The target was the recombinase RecT from Arsenophonus, possibly a single domain of it: MNTELQTMNNVYTNLQSVIMQQGIASLLPAQVTPEQFTRTAATALIENAELQKADKQSLVLALTRCAKDGLMPDGREAALVVRSTKVNNQFVKKAVYMPMVDGVIKRARQSGQVANIIAKVVYAQDEFE

The starting nanobody, numbered sequentially rather than by an antibody scheme, was: QVQLQESGGGLVQPGGSLRLSCAASGRTPSNNVASWFRQAPGKEREFVAVANWFFDLTFYADSVQGRFTVSRDDAKNTVYLQMNSLKPEDTAVYYCAILVPEGPFRSKRYWGQGTQVTVSS

Here is the predicted structure of the unmutated complex.
Amino acid sequence: MNTELQTMNNVYTNLQSVIMQQGIASLLPAQVTPEQFTRTAATALIENAELQKADKQSLVLALTRCAKDGLMPDGREAALVVRSTKVNNQFVKKAVYMPMVDGVIKRARQSGQVANIIAKVVYAQDEFE
Amino acid sequence: QVQLQESGGGLVQPGGSLRLSCAASGRTPSNNVASWFRQAPGKEREFVAVANWFFDLTFYADSVQGRFTVSRDDAKNTVYLQMNSLKPEDTAVYYCAILVPEGPFRSKRYWGQGTQVTVSS
């Protein structure tokens, strides 16, 4: 059986189960559909083989934190990244949720902290866009 | 495609135990996700448990947490629900389901036909 094909076909299904049936979907704000979140997360994992190899509990935690903040893991609002962490004198690859500039702006507008965030982000966006 | 058959239901006294089995036949599905649901008369089907063996995670409804356990026998392609400390409120038809990939962004859920569990004093 082709292991690479099985892995690609299973990514969405495994994520869908975690997101839909293990409580992550209930953390999403109304403007983020579980289907959109799942598809975006699946795309991130399909495009990054190191994420697929990361510690699976860390991946669930990263997705949970991303969902709780109401951000999409699309590389613009938030990213899922892999970092090495020392555990019992060995390095383990862990998935980490990282809010990005667009995500920081989105959360600030939703929480009423717009003035602080807008000032910081305007400098970054004007330089790079 | 995939057919699921539950077994192991029956009549049991409160405080008793039952083990439900869910055997898959047909094509061997490539999946890591199995779940149990139940439906009492006059009520909507409700979630009982889900196991995701890819993430090594199992999640239970609050009403069964600590009393029910999901497991799998890989060699027999069979999923189990161990039910301990049964209560009359657990009386229902129990359904197993598996979630099977149908492509990189699509899944399909297959359901068993159900097995009756009756808990009565």

All structures and binding outcomes here were predicted by computation, not measured.

In the first round, S30H, V100S and F105W made predicted binding weaker. In the binder's CDR3, F105 had rested against target Y12, R39 and A42. The larger tryptophan traded A42 for M8 and added a backbone hydrogen bond to Y12. Binder position 30 lost its faint contact, and 100 stayed marginal. No single substitution could be blamed, and the starting design remained the template.

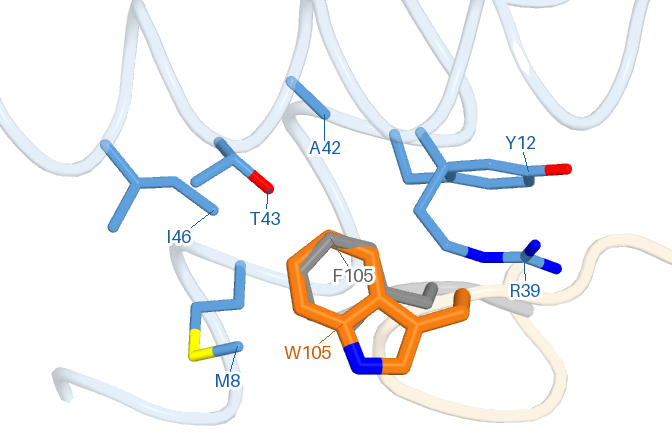
F105W near target M8, Y12, R39 and A42, with the old side chain gray, the new one orange and target residues blue. These views use one predicted model apiece and draw its polar contacts as dashes; the text follows the consensus of the predictions, so the two can differ.

When F54K was applied in CDR2, contact with the target was expected to weaken sharply. The phenylalanine had lain against target N14 and K56, whereas the lysine variant could not be placed reliably. Losing the ring and putting a positive charge beside K56 probably both hurt.

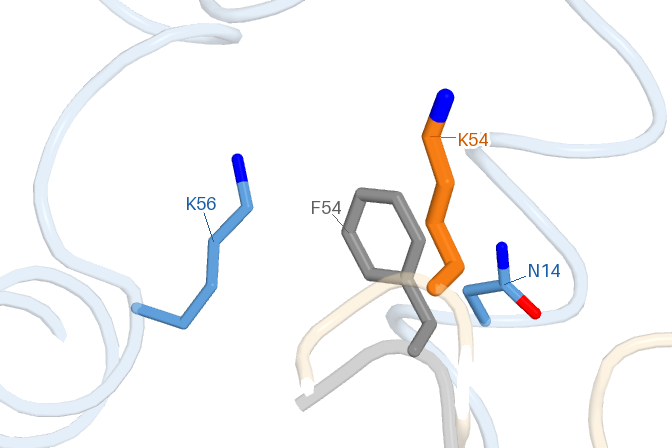
F54K with target N14 and K56.

When S30A, D56W and R106T were introduced into the template, predicted binding declined. These binder positions had only grazed the target, at Q6 and N10, Q57, and Y12 and T13 respectively. The variant had no dependable pose, and such slight contacts did not explain the loss.

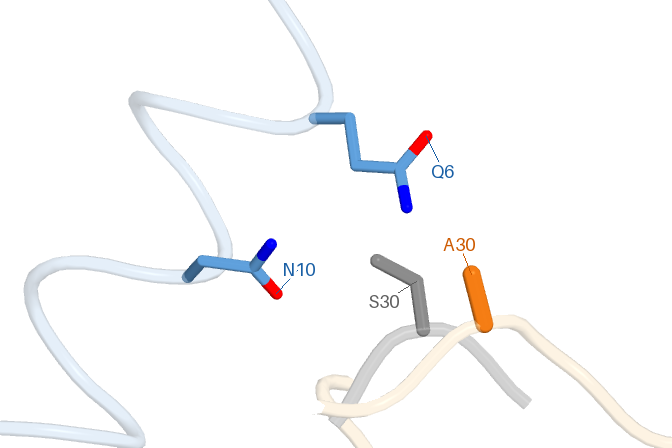
S30A with target Q6 and N10.

Next, L99I in CDR3 lowered predicted binding greatly, leaving the binder's placement uncertain. The leucine had sat against target T13 and S17. Isoleucine is equally hydrophobic but branches closer to the backbone, so shape seemed to matter here.

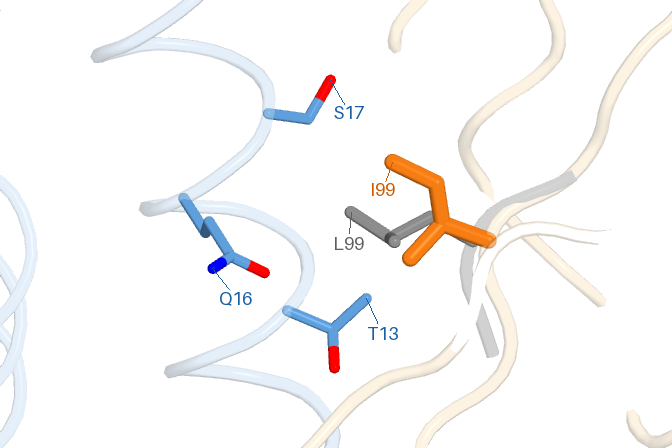
L99I with target T13, Q16 and S17.

In the model, D56N, G103N and R109M appeared to leave the binder much worse at binding, with no settled pose. The original residues had only skimmed target Q57, N9 and Q21. Replacing the flexible glycine might have strained CDR3, but that was not tested alone.

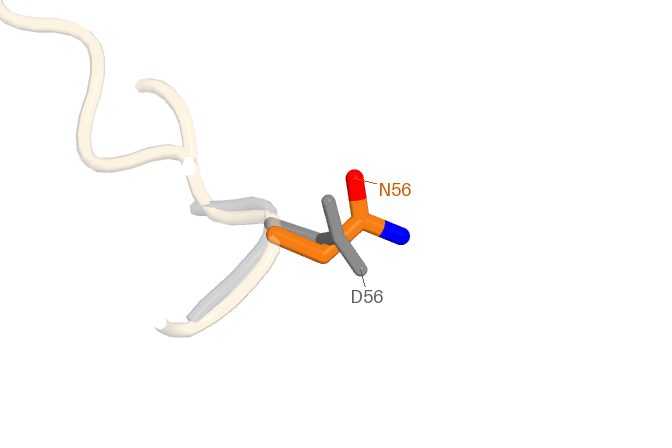
D56N, with no target residue close enough to draw.

Together, N31D, N52L and S107T made predicted binding stronger. In CDR1, D31 now met target N10 and formed a backbone hydrogen bond to N14, where the asparagine had made no lasting contact. Binder position 52 exchanged hydrogen bonds to target N14 and S17 for nonpolar contact with V18. T107 kept the serine's hydrogen bond to target Q16, gave up the one to T13, and leaned against Y12 and T13.

The backbones of binder W53 and F54 also gained hydrogen bonds to target N14, although binder V50 left target Q21. CDR2 seemed to have settled more snugly on the helix, but the credit belonged to the group, which was carried forward as the new template.

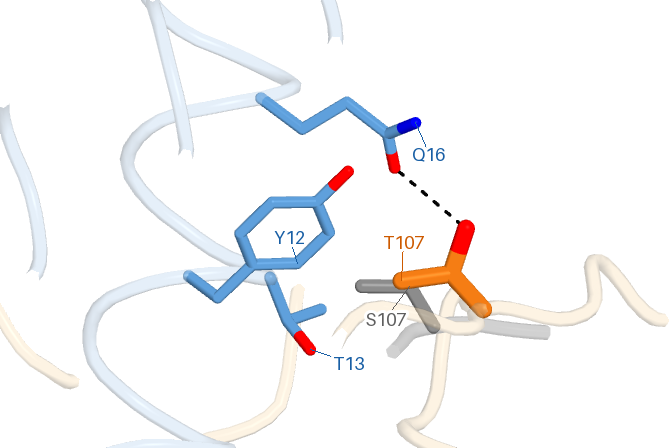
S107T with target Y12, T13 and Q16.

When A34V was applied in CDR1, binding was expected to weaken severely. Neither residue made sustained contact with the target, so the interface offered no explanation. The larger valine may have crowded the nanobody's own core.

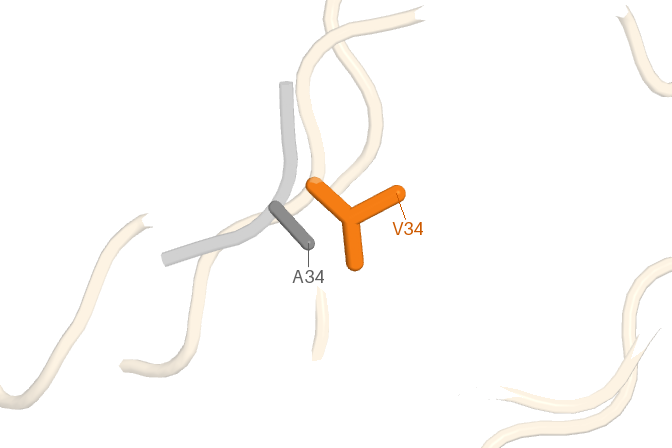
A34V, with no target residue within drawing range.

When V33P was introduced into CDR1, predicted binding held about steady. Proline covered target T13, N14 and S17 just as valine had, suggesting that either compact nonpolar residue fitted. Binder D31 lost its contact with target N10, as did binder T107 with target T13. The template stayed as it was.

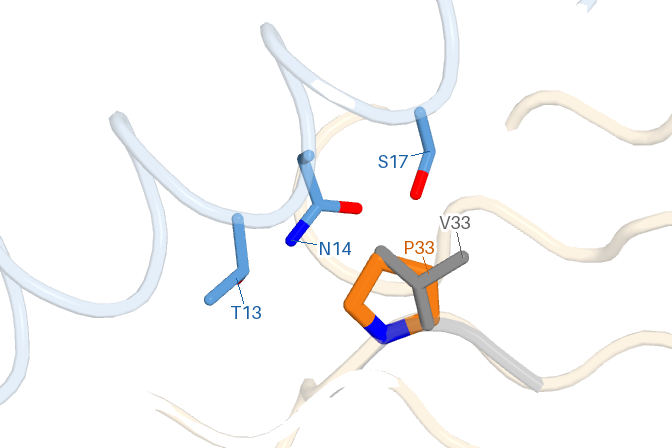
V33P with target T13, N14 and S17, the old binder laid onto the new pose.

Here F105L lowered predicted binding steeply. The leucine still reached target Y12 and R39 and added M8, so no contact partner was lost. A flat aromatic ring probably fitted against the tyrosine and arginine better than a smaller, branched side chain could.

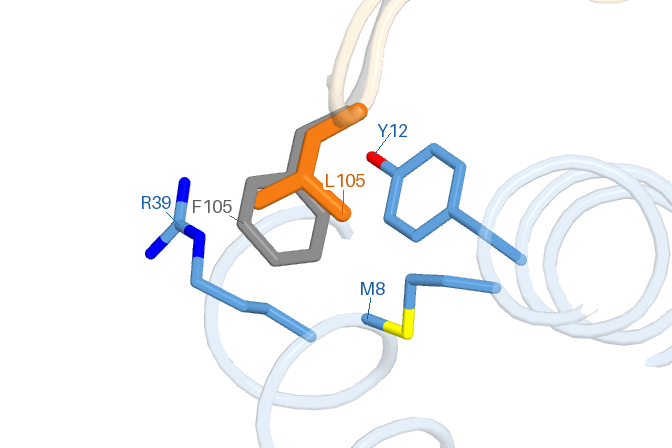
F105L with target M8, Y12 and R39.

In the model, V33P, W53F and P104L appeared to leave the binder better at binding. P33 behaved as it had alone, F53 preserved the backbone hydrogen bond to target N14, and position 104 went from brushing target N9 to brushing M8. Binder F59 gained contact with target V18 and V60, and binder L99 with target Q16. Since V33P alone had been neutral, the gain presumably needed at least one of the other substitutions. All three entered the template.

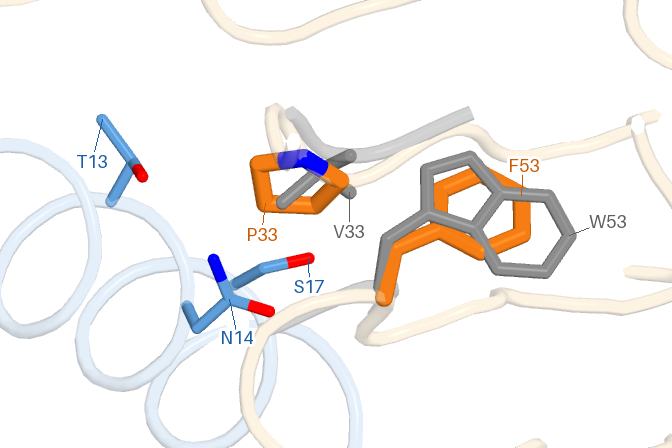
V33P and W53F with target T13, N14 and S17.

P29V, L52N and R106K then made predicted binding weaker. Binder position 29 stayed clear of the target, and 106 hardly met it. The restored N52 hydrogen-bonded to target N14 but gave up the leucine's contact with V18. Meanwhile the backbones of binder F53 and F54 lost their bonds to N14. The asparagine may have competed with them, though the accompanying substitutions left this uncertain.

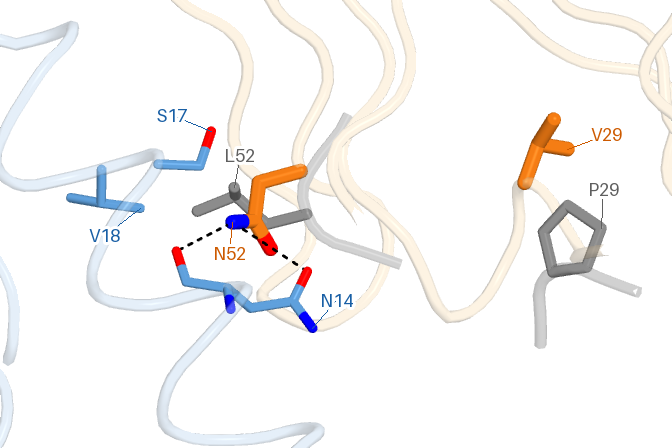
L52N and P29V with target N14, S17 and V18.

When D31N, L104Q and F105R were applied, contact with the target was expected to weaken drastically, and no reliable pose emerged. D31 had made a backbone hydrogen bond to target N14, and L104 had been peripheral. F105R was the likeliest cause, since it replaced the ring against target M8, Y12 and R39 with a charge that R39 should repel, but it was not isolated.

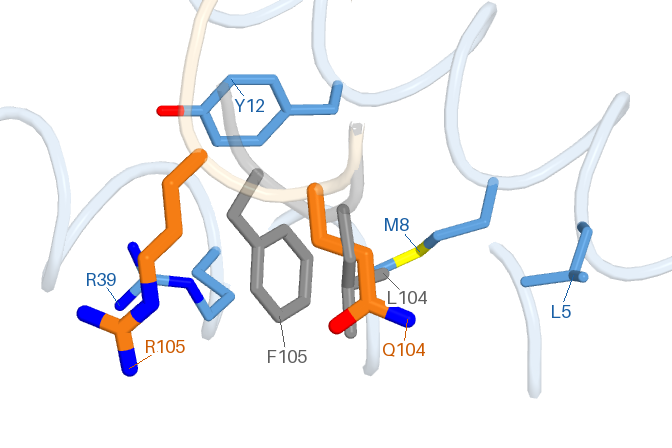
F105R and L104Q with target L5, M8, Y12 and R39.

When R106K was introduced by itself, predicted binding was essentially unchanged, and it was not kept. Both positive side chains only grazed target Y12, although binder F105 gained a backbone hydrogen bond to it. This pointed to P29V or L52N as the trouble in their shared round.

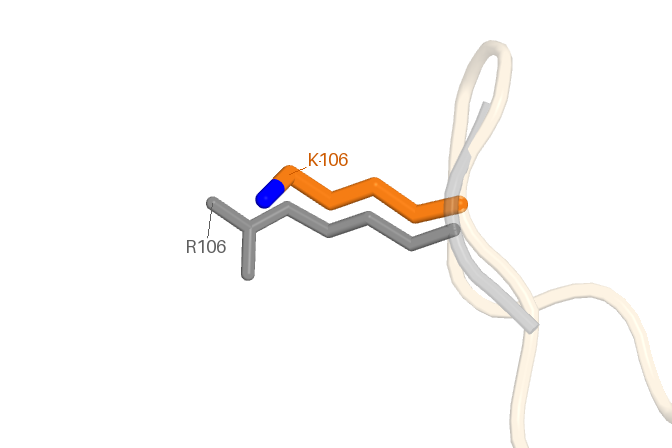
R106K, with no target residue near enough to show.

Likewise in CDR3, V100L kept predicted binding about level. Both side chains lay at the fringe of target T13. New hydrogen bonds from binder N32 and F105 to target T13 and Y12 were perhaps offset by binder F59 and P101 losing contact with target V60 and T13. The template kept its valine.

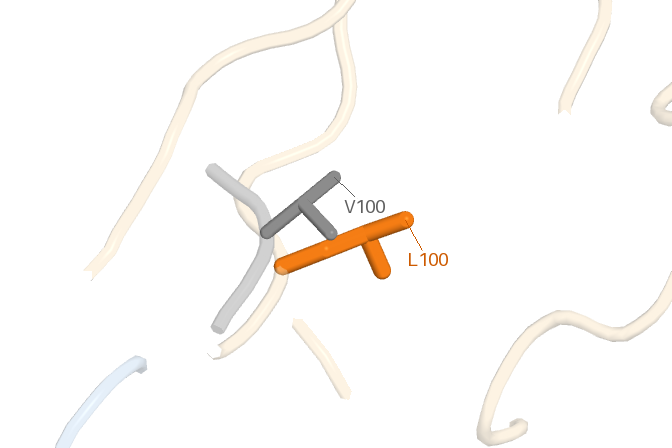
V100L, with no target residue close enough to draw.

In the model, F59H in CDR2 appeared to leave the binder far worse at binding, without a trustworthy pose. The phenylalanine had covered target V18, Q22 and V60. A smaller, more polar ring was probably a poor match for the two valines.

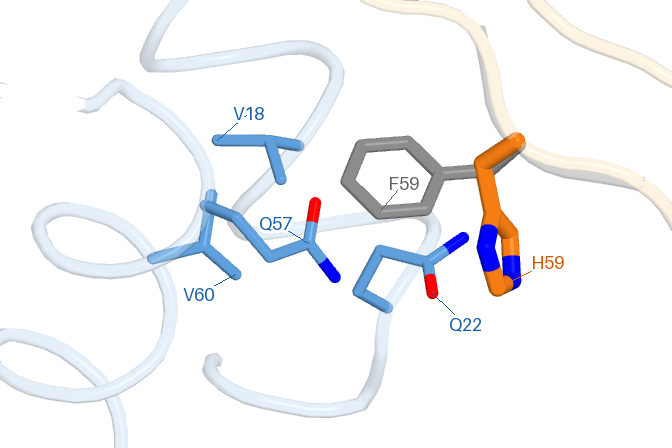
F59H with target V18, Q22, Q57 and V60, the variant laid onto the earlier design's pose.

R109L in CDR3 made predicted binding stronger and joined the template. Neither arginine nor leucine held any consistent contact with the target, so the contacts did not explain the gain. An indirect effect on loop conformation or overall charge was possible.

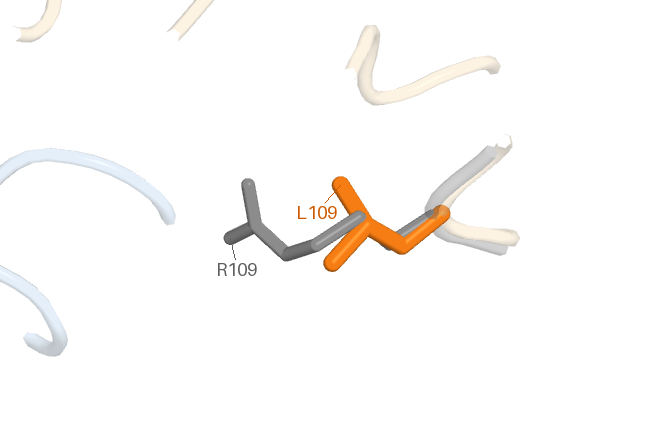
R109L, with no target residue within drawing range.

When L52I, L57A and F105W were applied, binding was expected to weaken greatly. I52 kept target N14 and V18 and added S17, while A57 was too short to maintain the leucine's contacts with target K56 and Q57. W105 retained target M8, Y12 and R39 and again made a backbone hydrogen bond to Y12. Binder F53 lost its bond to target N14, and binder F55 shifted from target L45 toward V18. Loosening of CDR2 was a plausible cause, although tryptophan at 105 had also featured in an earlier loss.

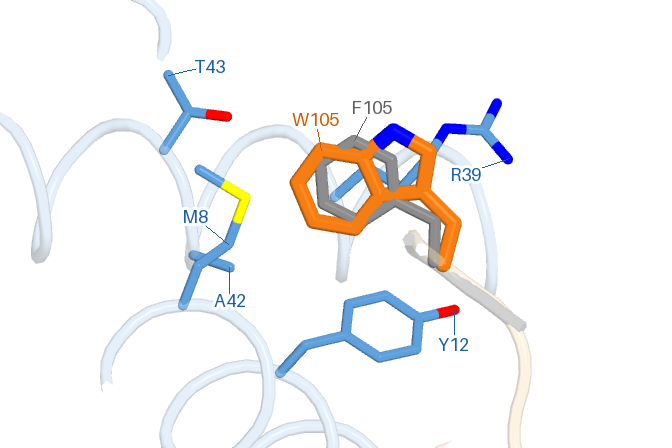
F105W with target M8, Y12, R39, A42 and T43.

The best design carried N31D, V33P, N52L, W53F, P104L, S107T and R109L. It had a confidently modelled interface and was predicted to bind far better than the start: QVQLQESGGGLVQPGGSLRLSCAASGRTPSDNPASWFRQAPGKEREFVAVALFFFDLTFYADSVQGRFTVSRDDAKNTVYLQMNSLKPEDTAVYYCAILVPEGLFRTKLYWGQGTQVTVSS

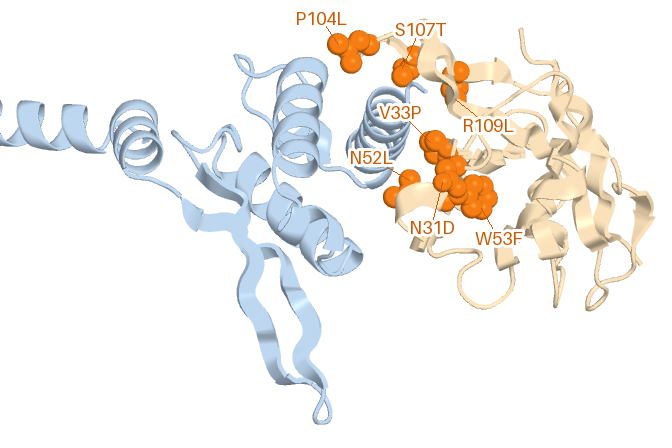
The final complex, with the target pale blue, the binder pale orange and side chains that differ from the start as orange spheres.

The predictions favored a largely hydrophobic binder surface along the target helix from M8 to Q22, with backbone hydrogen bonds from binder positions 31, 53 and 54 converging on target N14. They favored phenylalanine at binder 54 against target N10, V11 and N14, at 59 over V18 and V60, and at 105 against M8, Y12 and R39. Binder F55, never varied, reached target L15, L45 and K56. Leucine was preferred at binder 99 and, without target contact, at 109, while valine or proline served at 33. The best design also had leucines at 52 and 57 and a threonine at 107 bonded to target Q16, though these were only tested in groups.

The predictions disfavored positive charge facing target K56 and probably R39, histidine at binder 59, leucine at 105, and branching next to the backbone at 34 or 99. Conservative substitutions at the peripheral binder positions 100 and 106 made little difference.